Biochemist: The target is a helix-turn-helix transcriptional regulator from Phaeodactylibacter sp., possibly just one domain of it: MAMYISKNINFLRKGLGFTQGDVAEKIGKTIATVSDYEKGRSLPPLDITVKLCNLFGVTLDELVSRDLAREGYSPQQPLPKEHTDKGNPELLNRLLVQKLEEVAEELKENYPEAYRKLKLEELIRKGK

The starting binder is an antibody Fv: VH: DVHLQESGPGLVKPSQSLSLTCYVTGYSITSISLWTWIRQFPGNKLEWMGYILHDGSTSYNPSLKNRISITRDTSKNQFFLKLNSVTAEDTASYYCAAVVLAPGGFKDYWGQGTTLTVSS VL: QIVLTQSPAIMSASPGEKVTLTCSASSTIDDGSLYWYQQKPGSSPKLWIYSTSNLASGVPARFSGSGSGTSYSLTISSLEAEDGASYFCHQFLYSSSTFGGGTKLEIK

Predicted complex (target, then binder):
């Protein structure tokens, strides 16, 4: 299973003309943290990943599981805010935790320093 | 295929506001994209005026910030430019443009442009 | 705000010649934000080169782009008559975007 979140964050940011500072401001992080996300040194926590999906107008599956620079995608609606307020939070949480577990395994194998710095196991435990 | 077309009054008197509409077909303005107004002066100089993002947030050229407003109507798939307090220096051809996600990267699309003259 | 300078404003060259157009930035820019546009009379600008060196779809292979920092260029390896146009460099950023003054390339 391939993981593309770092590549896609960089690609989408540049494609929309955002600086790393623009993204940092919108997600409530530092420029250094955004740089680490793009380089794969850190994995965004789940709440930040959702903010990135909303900022870029993409779904979680698109951000994490698809190589958007290589393949593109058909236009889709941004994630509706109603889903975050009124959806099935237990189902959404299980799907997100499952995706994070898949991503964490790939990252642990290929980028062990970034994996350890991200505290991804802690995030997965909190979501369970 | 994405298509953009500008529409506006052609002539505006000094001190009034100019208003332009960009009609968009072939792509939703709420999908990942950046919706742009650009103008081209006599003598061919281009000036970026501002963007409205797919989520409705805006960014404006600082030289225009007190006079410009970019808005949209998602139900009509249109976005708009309003420029207040115009002078003869605002006479230009006005383009709407879009940056959209496509295979191999982002792609831009431009309207044909519409000329606006500010004259008494 | 960054200033992009293109000189000269008008350049002439003959078919078959190698042509290099330049764009200078007033301060260092990220080469991923530097774009080139071609505009023929009566038409809107078209994206020609994105992120310094990548050809837009349909752009002939005789075109190339290069540069970093404050110095960028568009090169035509062997000029053809259809290449006569105005060429603009553009720093594309959501919060700040600027165009160079353009260079009109005339075919002798």
């Amino acid at each position: 299973m391939a993981m593309y979140i770092s590549k896609n964050i960089n690609f989408l940011r540049k494609g929309l003309g955002f600086t790393q500072g623009d993204v940092a401001e919108k997600i409530g992080k530092t420029i250094a943290t955004v740089s680490d996300y793009e380089k794969g040194r850190s994995l965004p926590p789940l709440d930040i990943t959702v903010k990135l999906c909303n900022l870029f107008g993409v779904t979680l599956d698109e951000l994490v599981s698809r190589d958007l620079a290589r393949e593109g995608y058909s236009p889709q609606q941004p994630l509706p805010k109603e889903h975050t307020d009124k959806g099935n939070p237990e189902l959404l949480n299980r799907l997100l935790v499952q995706k994070l577990e898949e991503v964490a395994e790939e990252l642990k194998e290929n980028y062990p320093e970034a994996y350890r710095k991200l505290k991804l196991e802690e995030l997965i435990r909190k979501g369970k | 295929d994405v298509h953009l077309q500008e529409s506006g009054p052609g002539l505006v008197k000094p001190s009034q506001s100019l208003s332009l509409t960009c009609y968009v077909t072939g792509y939703s303005i709420t999908s990942i994209s950046l919706w742009t107004w650009i103008r081209q002066f006599p003598g061919n100089k281009l000036e970026w005026m501002g963007y409205i993002l797919h989520d409705g947030s805006t960014s404006y050229n600082p030289s225009l910030k007190n006079r410009i407003s970019i808005t949209r109507d998602t139900s009509k798939n249109q976005f708009f430019l309003k420029l207040n307090s115009v002078t003869a220096e605002d006479t230009a051809s006005y383009y709407c443009a879009a940056v959209v996600l496509a295979p191999g990267g982002f792609k831009d699309y431009w309207g044909q442009g519409t000329t606006l003259t500010v004259s008494s | 705000q960054i200033v992009l300078t293109q000189s000269p404003a008008i350049m002439s060259a003959s078919p078959g010649e190698k042509v290099t157009l330049t764009c200078s930035a007033s301060s260092t820019i990220d080469d991923g934000s530097l774009y080139w546009y071609q505009q023929k009379p009566g038409s809107s600008p078209k994206l020609w080169i994105y992120s310094t060196s990548n050809l837009a779809s349909g752009v002939p292979a005789r075109f190339s782009g290069s540069g970093s920092g404050t110095s960028y260029s568009l090169t035509i390896s062997s000029l053809e008559a259809e290449d006569g146009a105005s060429y603009f460099c553009h720093q594309f950023l959501y919060s700040s975007s600027t165009f160079g003054g353009g260079t009109k390339l005339e075919i002798k």

Where is the site?

Structural biologist: It spans the target's helix and loop from Phe11 to Thr19, a patch from Leu55 to Val58, and a stretch between Leu68 and Pro75. All structures and binding effects here come from computation, not measurement. Numbering is sequential along each chain. I label binder residues VH or VL, so unlabelled residues are the target's.

Biochemist: Sort VH F106Y + VL Y94K into one of three bins: stronger binder, weaker binder, or no change.

Structural biologist: A much weaker binder, by prediction. In the starting design, VH Phe106 rests on Phe11 and Gly15, while VL Tyr94 lies against Phe18 and shares a backbone hydrogen bond with Gly17. The mutant has no reliable pose. Added polarity may suit these nonpolar contacts poorly, but I can't separate the two mutations.

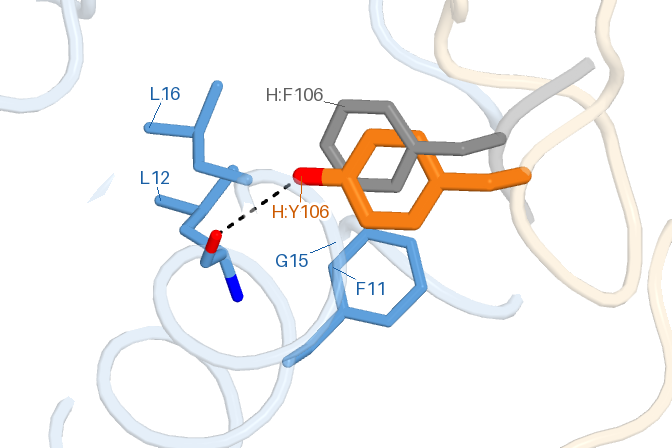
VH F106Y, with the old side chain gray, the new one orange, and target Phe11, Leu12, Gly15 and Leu16 blue. These views use one predicted model apiece and draw its polar contacts as dashes; the text goes by what most predictions agree on, which may be fewer bonds.

Biochemist: Characterise the effect of VH S31T + VH L101T on binding.

Structural biologist: Unfavourable: predicted binding suffers. VH Ser31 only grazes Pro75, whereas VH Leu101, in CDR-H3, sits against Phe11 and Tyr73. The mutant can't be placed with confidence, though the leucine seems to have more to lose.

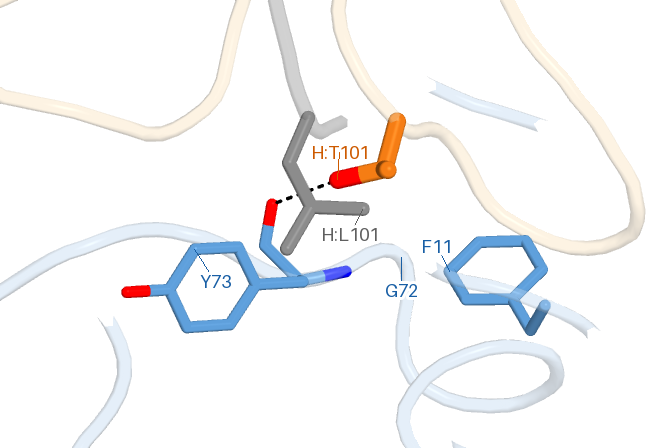
VH L101T beside target Phe11, Gly72 and Tyr73.

Biochemist: Before I put VH L53S on the order sheet, does it hurt binding?

Structural biologist: Yes, binding is expected to suffer. VH Leu53, in CDR-H2, leans on Phe18. The new contacts are uncertain, but a small, polar serine probably can't cover that ring as leucine does.

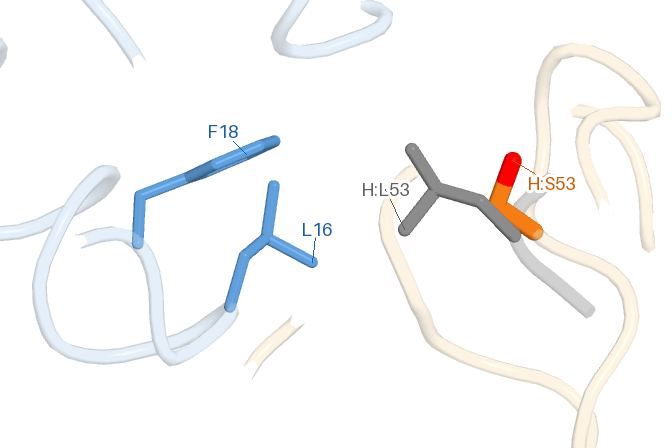
VH L53S near target Leu16 and Phe18.

Biochemist: Does VH L101T alone compromise recognition of the target?

Structural biologist: Yes, predicted recognition is badly compromised, and the starting design remains the incumbent. No dependable pose emerges. I infer that threonine is too short and polar to replace leucine against the rings of Phe11 and Tyr73.

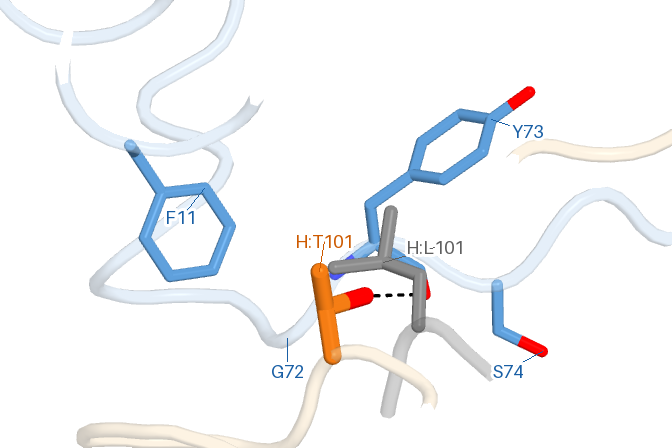
VH L101T with target Phe11, Gly72, Tyr73 and Ser74.

Biochemist: Could VH F106W give the binder a tighter hold?

Structural biologist: Yes, a tighter modelled hold, making this the incumbent. Tryptophan keeps phenylalanine's contacts with Phe11 and Gly15, reaches Leu12 and Leu16, and hydrogen-bonds to the Phe11 backbone. Its larger ring and NH donor plausibly suit a helix offering both nonpolar surface and a carbonyl, outweighing the contact that VH Ile32 loses with Leu16.

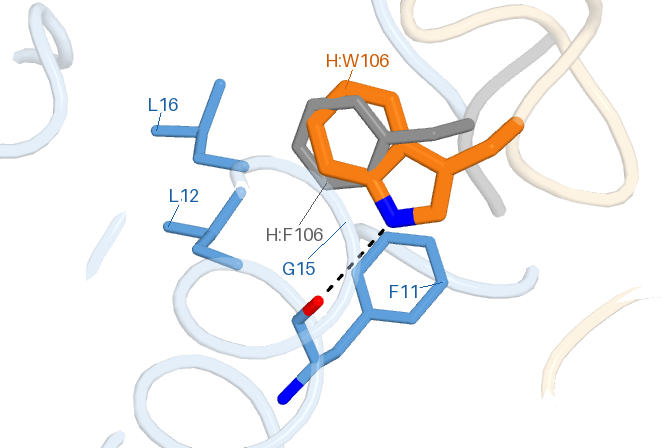
VH F106W, with the old binder laid onto the new pose, beside target Phe11, Leu12, Gly15 and Leu16.

Biochemist: Is VL F92H an upgrade?

Structural biologist: More of a predicted sidegrade, so the incumbent stays. VL Phe92, in CDR-L3, lies against Leu16 and Gly17. Histidine does too, adding hydrogen bonds to the Gly15 and Gly17 backbones. Elsewhere some packing is gained, but VH Trp106 loses Leu16. The new bonds may only repay the cost of taking a polar ring out of water.

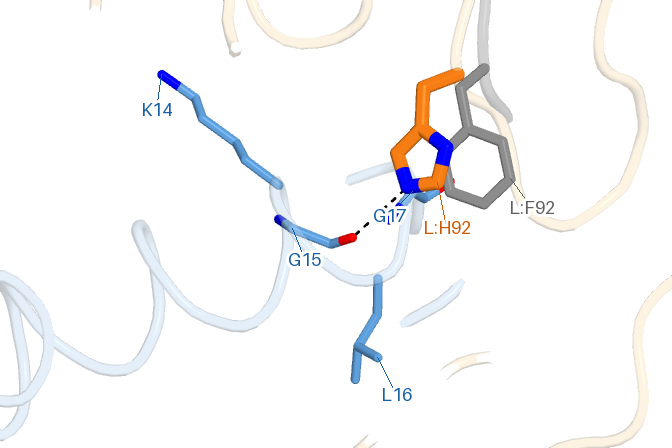
VL F92H alongside target Lys14, Gly15, Leu16 and Gly17.

Biochemist: Which bin takes VH I32V: stronger, weaker, or no change?

Structural biologist: Essentially no change in computed binding, and it isn't kept. In CDR-H1, isoleucine touches Phe56 and Tyr73, while valine touches Leu16, Val58 and Tyr73. That looks like an even trade of hydrophobic partners.

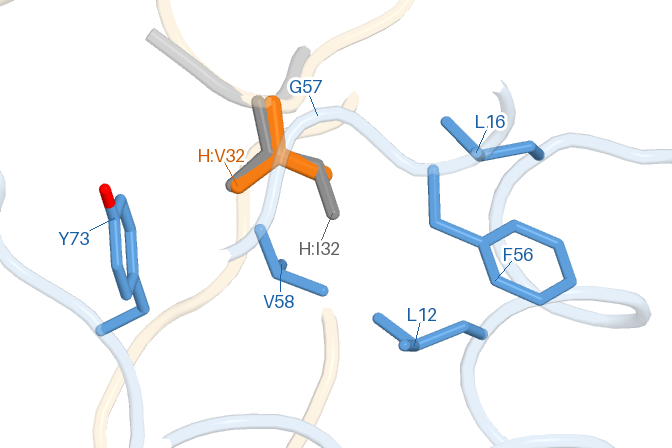
VH I32V among target Leu16, Phe56, Val58 and Tyr73.

Biochemist: How would you characterise VH A102Y?

Structural biologist: Unfavourable: modelled binding weakens. Alanine skims Gly72 and Tyr73, and the much larger tyrosine still only skims Ala69 and Gly72, so the ring apparently finds no pocket. VH Ile32 and VH Pro103 actually gain packing, so the contacts don't explain the loss.

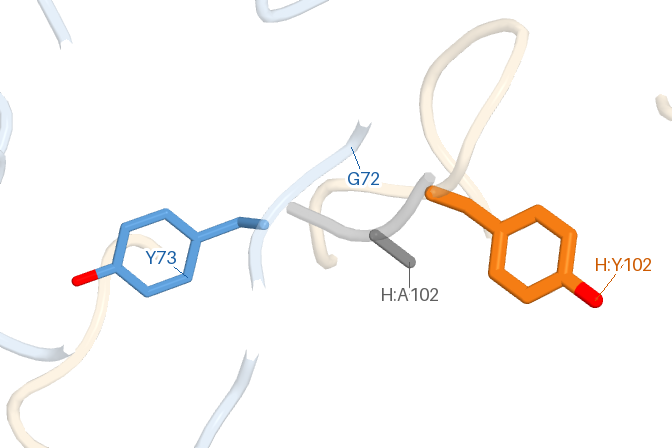
VH A102Y next to target Gly72 and Tyr73.

Biochemist: Before I order VH L101Y, does it hurt binding?

Structural biologist: Yes, predicted binding drops. Tyrosine retains leucine's contacts with Phe11, Gly72 and Tyr73, and adds Leu68 and a backbone hydrogen bond with Tyr73. Those contacts don't account for the result. Perhaps a rigid, hydroxyl-tipped ring fits here less comfortably than an aliphatic chain.

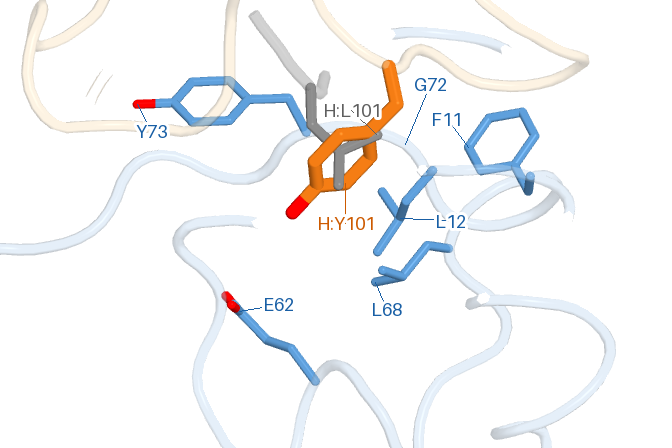
VH L101Y amid target Phe11, Leu68, Gly72 and Tyr73.

Biochemist: Does VH G26T + VL F92L compromise recognition?

Structural biologist: Yes, severely, in the prediction. VH position 26 has no consistent target contact before or after. At VL position 92, the ring's packing against Leu16 and Gly17 gives way to glancing contact with Lys14, Gly15 and Gly17. The pose moves, and VH Trp106 loses Leu16. Losing the ring may matter, but so may losing glycine's backbone freedom.

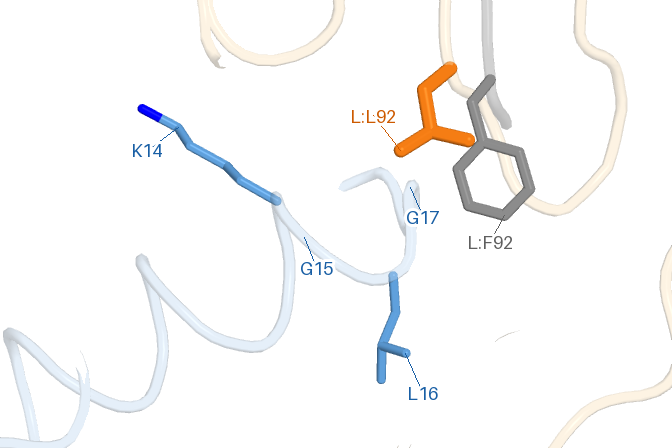
VL F92L facing target Lys14, Gly15, Leu16 and Gly17.

Biochemist: Could VH L101I + VL Y94F tighten the hold?

Structural biologist: Yes, the computed hold is tighter, and both join the incumbent. VH Ile101 keeps Phe11, Gly72 and Tyr73 and gains a backbone hydrogen bond with Tyr73. VL Phe94 preserves the Phe18 packing and Gly17 backbone bond, so tyrosine's hydroxyl looks dispensable. The binder also resettles, bringing VH Ile32 onto Leu16 and VH Pro103 onto Glu71 and Gly72. The overall fit may be better, but neither mutation can claim sole credit.

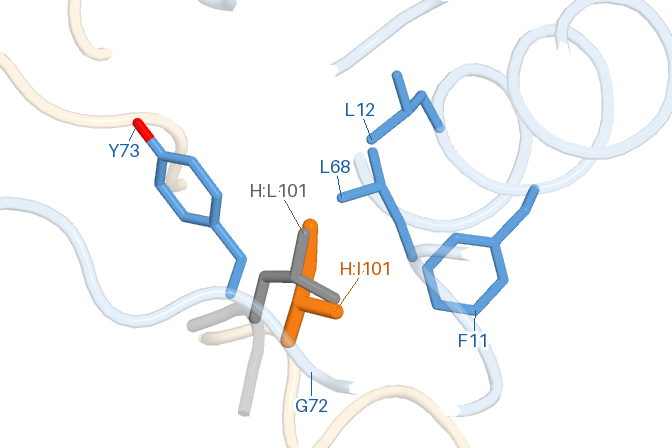
VH L101I with target Phe11, Leu68, Gly72 and Tyr73.

Biochemist: Is VH L34I + VH P103L an upgrade?

Structural biologist: No, a predicted downgrade. VH Leu34 presses on Leu16, whereas isoleucine only brushes it and Gly15. At VH position 103, leucine keeps Glu71 but loses Gly72. Both positions give up packing, and removing proline may also loosen CDR-H3.

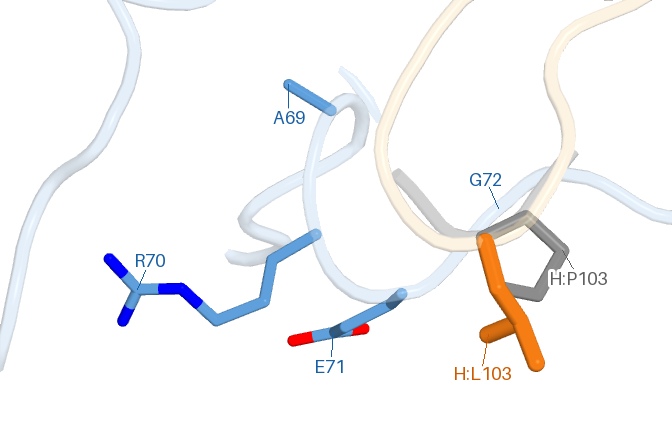
VH P103L beside target Ala69, Arg70, Glu71 and Gly72.

Biochemist: Sort VH G105R + VL D30E: stronger, weaker, or unchanged?

Structural biologist: Far weaker, as modelled. VH Gly105 shares a backbone hydrogen bond with Ala69. Arginine loses it and hardly reaches Phe11 or Ala69. VL Glu30 settles against Thr19, which aspartate only grazed. I suspect the close backbone approach needs glycine, though the pair doesn't isolate that.

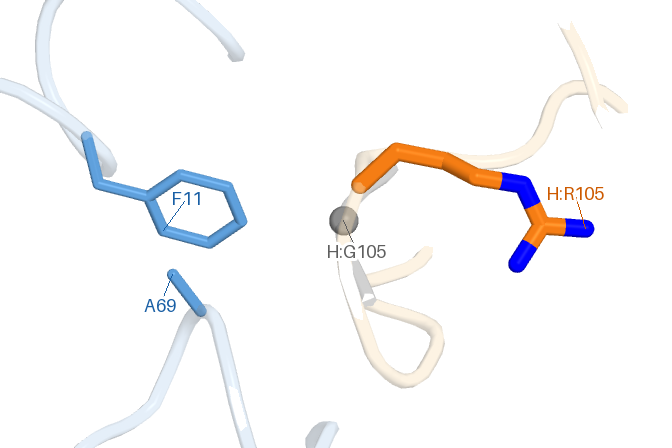
VH G105R near target Phe11 and Ala69.

Biochemist: Characterise VH H54F + VL F92H for me.

Structural biologist: Favourable: predicted binding improves, and both are carried forward. VH Phe54 gives up histidine's hydrogen bonds to the Leu55 and Phe56 backbones, keeps its packing against Leu16 and Phe56, and adds Gly57, while VH Ile32 loses Phe56. VL His92 trades packing along Gly15 to Gly17 for a hydrogen bond to the Gly15 backbone. Since VL F92H alone is neutral in an earlier background, the likelier contributor is the more hydrophobic ring at VH position 54, which faces nonpolar partners.

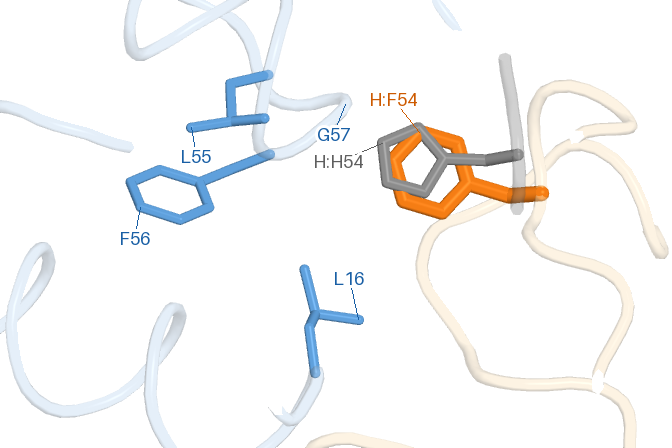
VH H54F alongside target Leu16, Leu55, Phe56 and Gly57.

Biochemist: Before VH S31M + VL H92T goes on the order sheet, does it hurt binding?

Structural biologist: Yes, binding is expected to suffer greatly. Methionine lies against Tyr73 and Pro75, where serine just brushed Pro75, but VL Thr92 loses the Gly15 bond and scarcely meets Gly17. The binder repositions, gaining VL contacts with Lys14 and Gly17. Meanwhile VH Leu53 leaves Phe18, VH Phe54 leaves Leu16, and VH Gly104 loses its backbone bond with Arg70. The gains seem a poor exchange, whichever mutation drives the move.

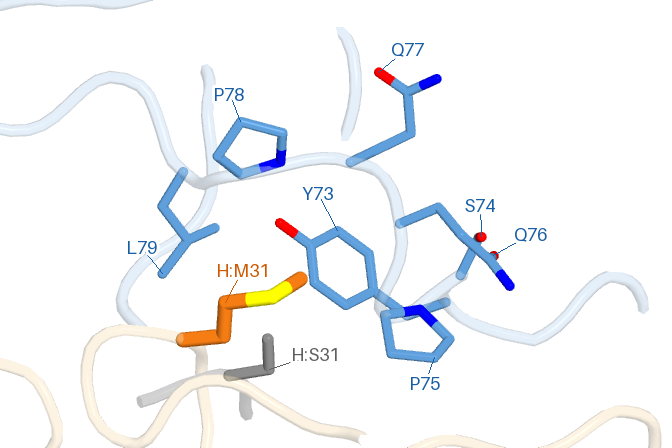
VH S31M beside the target stretch from Tyr73 to Leu79.

Biochemist: Does VH Y27K + VH I101Q compromise recognition?

Structural biologist: Yes, computed recognition falls sharply. VH Lys27 rests on Tyr73, which the old tyrosine only skimmed. VH Gln101 keeps isoleucine's partners, adds Leu68, and replaces the Tyr73 backbone bond with bonds to the Leu68 and Gly72 backbones. VH Ile32 loses Tyr73. Burying an amide among hydrophobic residues may cost more than its bonds return, though the lysine could share the blame.

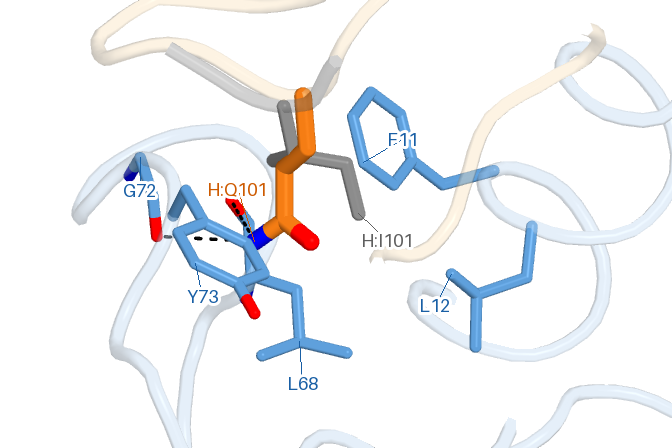
VH I101Q among target Phe11, Leu68, Gly72 and Tyr73.

Biochemist: Could VH S31V + VH P103L give a tighter hold?

Structural biologist: No, the predicted hold is looser. Valine exchanges serine's faint touch on Pro75 for packing against Tyr73, and VH Ile32 gains Leu12 and Phe56. However, VH Leu103 again keeps Glu71 without Gly72, and VH Ile101 loses its Tyr73 backbone bond. Both mutants lacking this proline fare worse, which suggests it shapes the loop, although it is never changed alone.

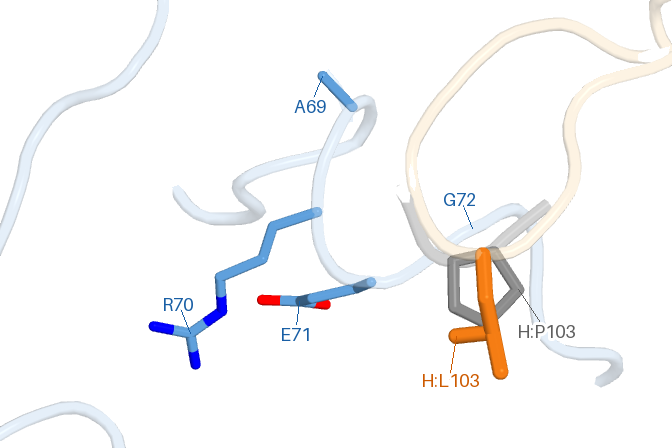
VH P103L with target Ala69, Arg70, Glu71 and Gly72.

Biochemist: Which design comes out best overall?

Structural biologist: The incumbent, carrying VH H54F + L101I + F106W and VL F92H + Y94F. It is predicted to bind far better than the starting design, with a confidently modelled interface. Its sequence is: VH: DVHLQESGPGLVKPSQSLSLTCYVTGYSITSISLWTWIRQFPGNKLEWMGYILFDGSTSYNPSLKNRISITRDTSKNQFFLKLNSVTAEDTASYYCAAVVIAPGGWKDYWGQGTTLTVSS VL: QIVLTQSPAIMSASPGEKVTLTCSASSTIDDGSLYWYQQKPGSSPKLWIYSTSNLASGVPARFSGSGSGTSYSLTISSLEAEDGASYFCHQHLFSSSTFGGGTKLEIK

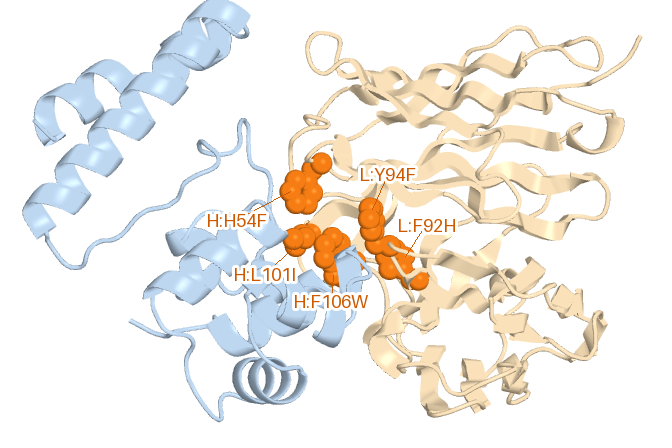
The whole final complex, with the target pale blue, the binder pale orange, and side chains that differ from the start as orange spheres.

Biochemist: So what does this target want from a binder?

Structural biologist: The predictions favour well-fitted hydrophobic side chains, supported by hydrogen bonds to the target's backbone. In CDR-H3, that means VH Trp106 against Phe11, Leu12 and Gly15, and a medium-sized aliphatic residue such as VH Ile101 against Phe11 and Tyr73. VH Pro103 meets Glu71 and Gly72, while VH Gly104 and VH Gly105 bond to the backbone around Ala69.

Around Leu16, Phe18 and Phe56, they favour VH Leu34, VH Leu53, VH Phe54 and VL Phe94, with isoleucine or valine at VH position 32. VL position 92 does best with a ring, either histidine or phenylalanine.

They argue against threonine or tyrosine at VH position 101, serine at VH position 53 and tyrosine at VH position 102. With less certainty, since the evidence comes from pairs, they discourage replacing VH Pro103 or VH Gly105, putting glutamine at VH position 101, or removing the rings at VL positions 92 and 94. Extra contacts alone don't guarantee better predicted binding, as a side chain's shape and polarity also have to suit its surroundings.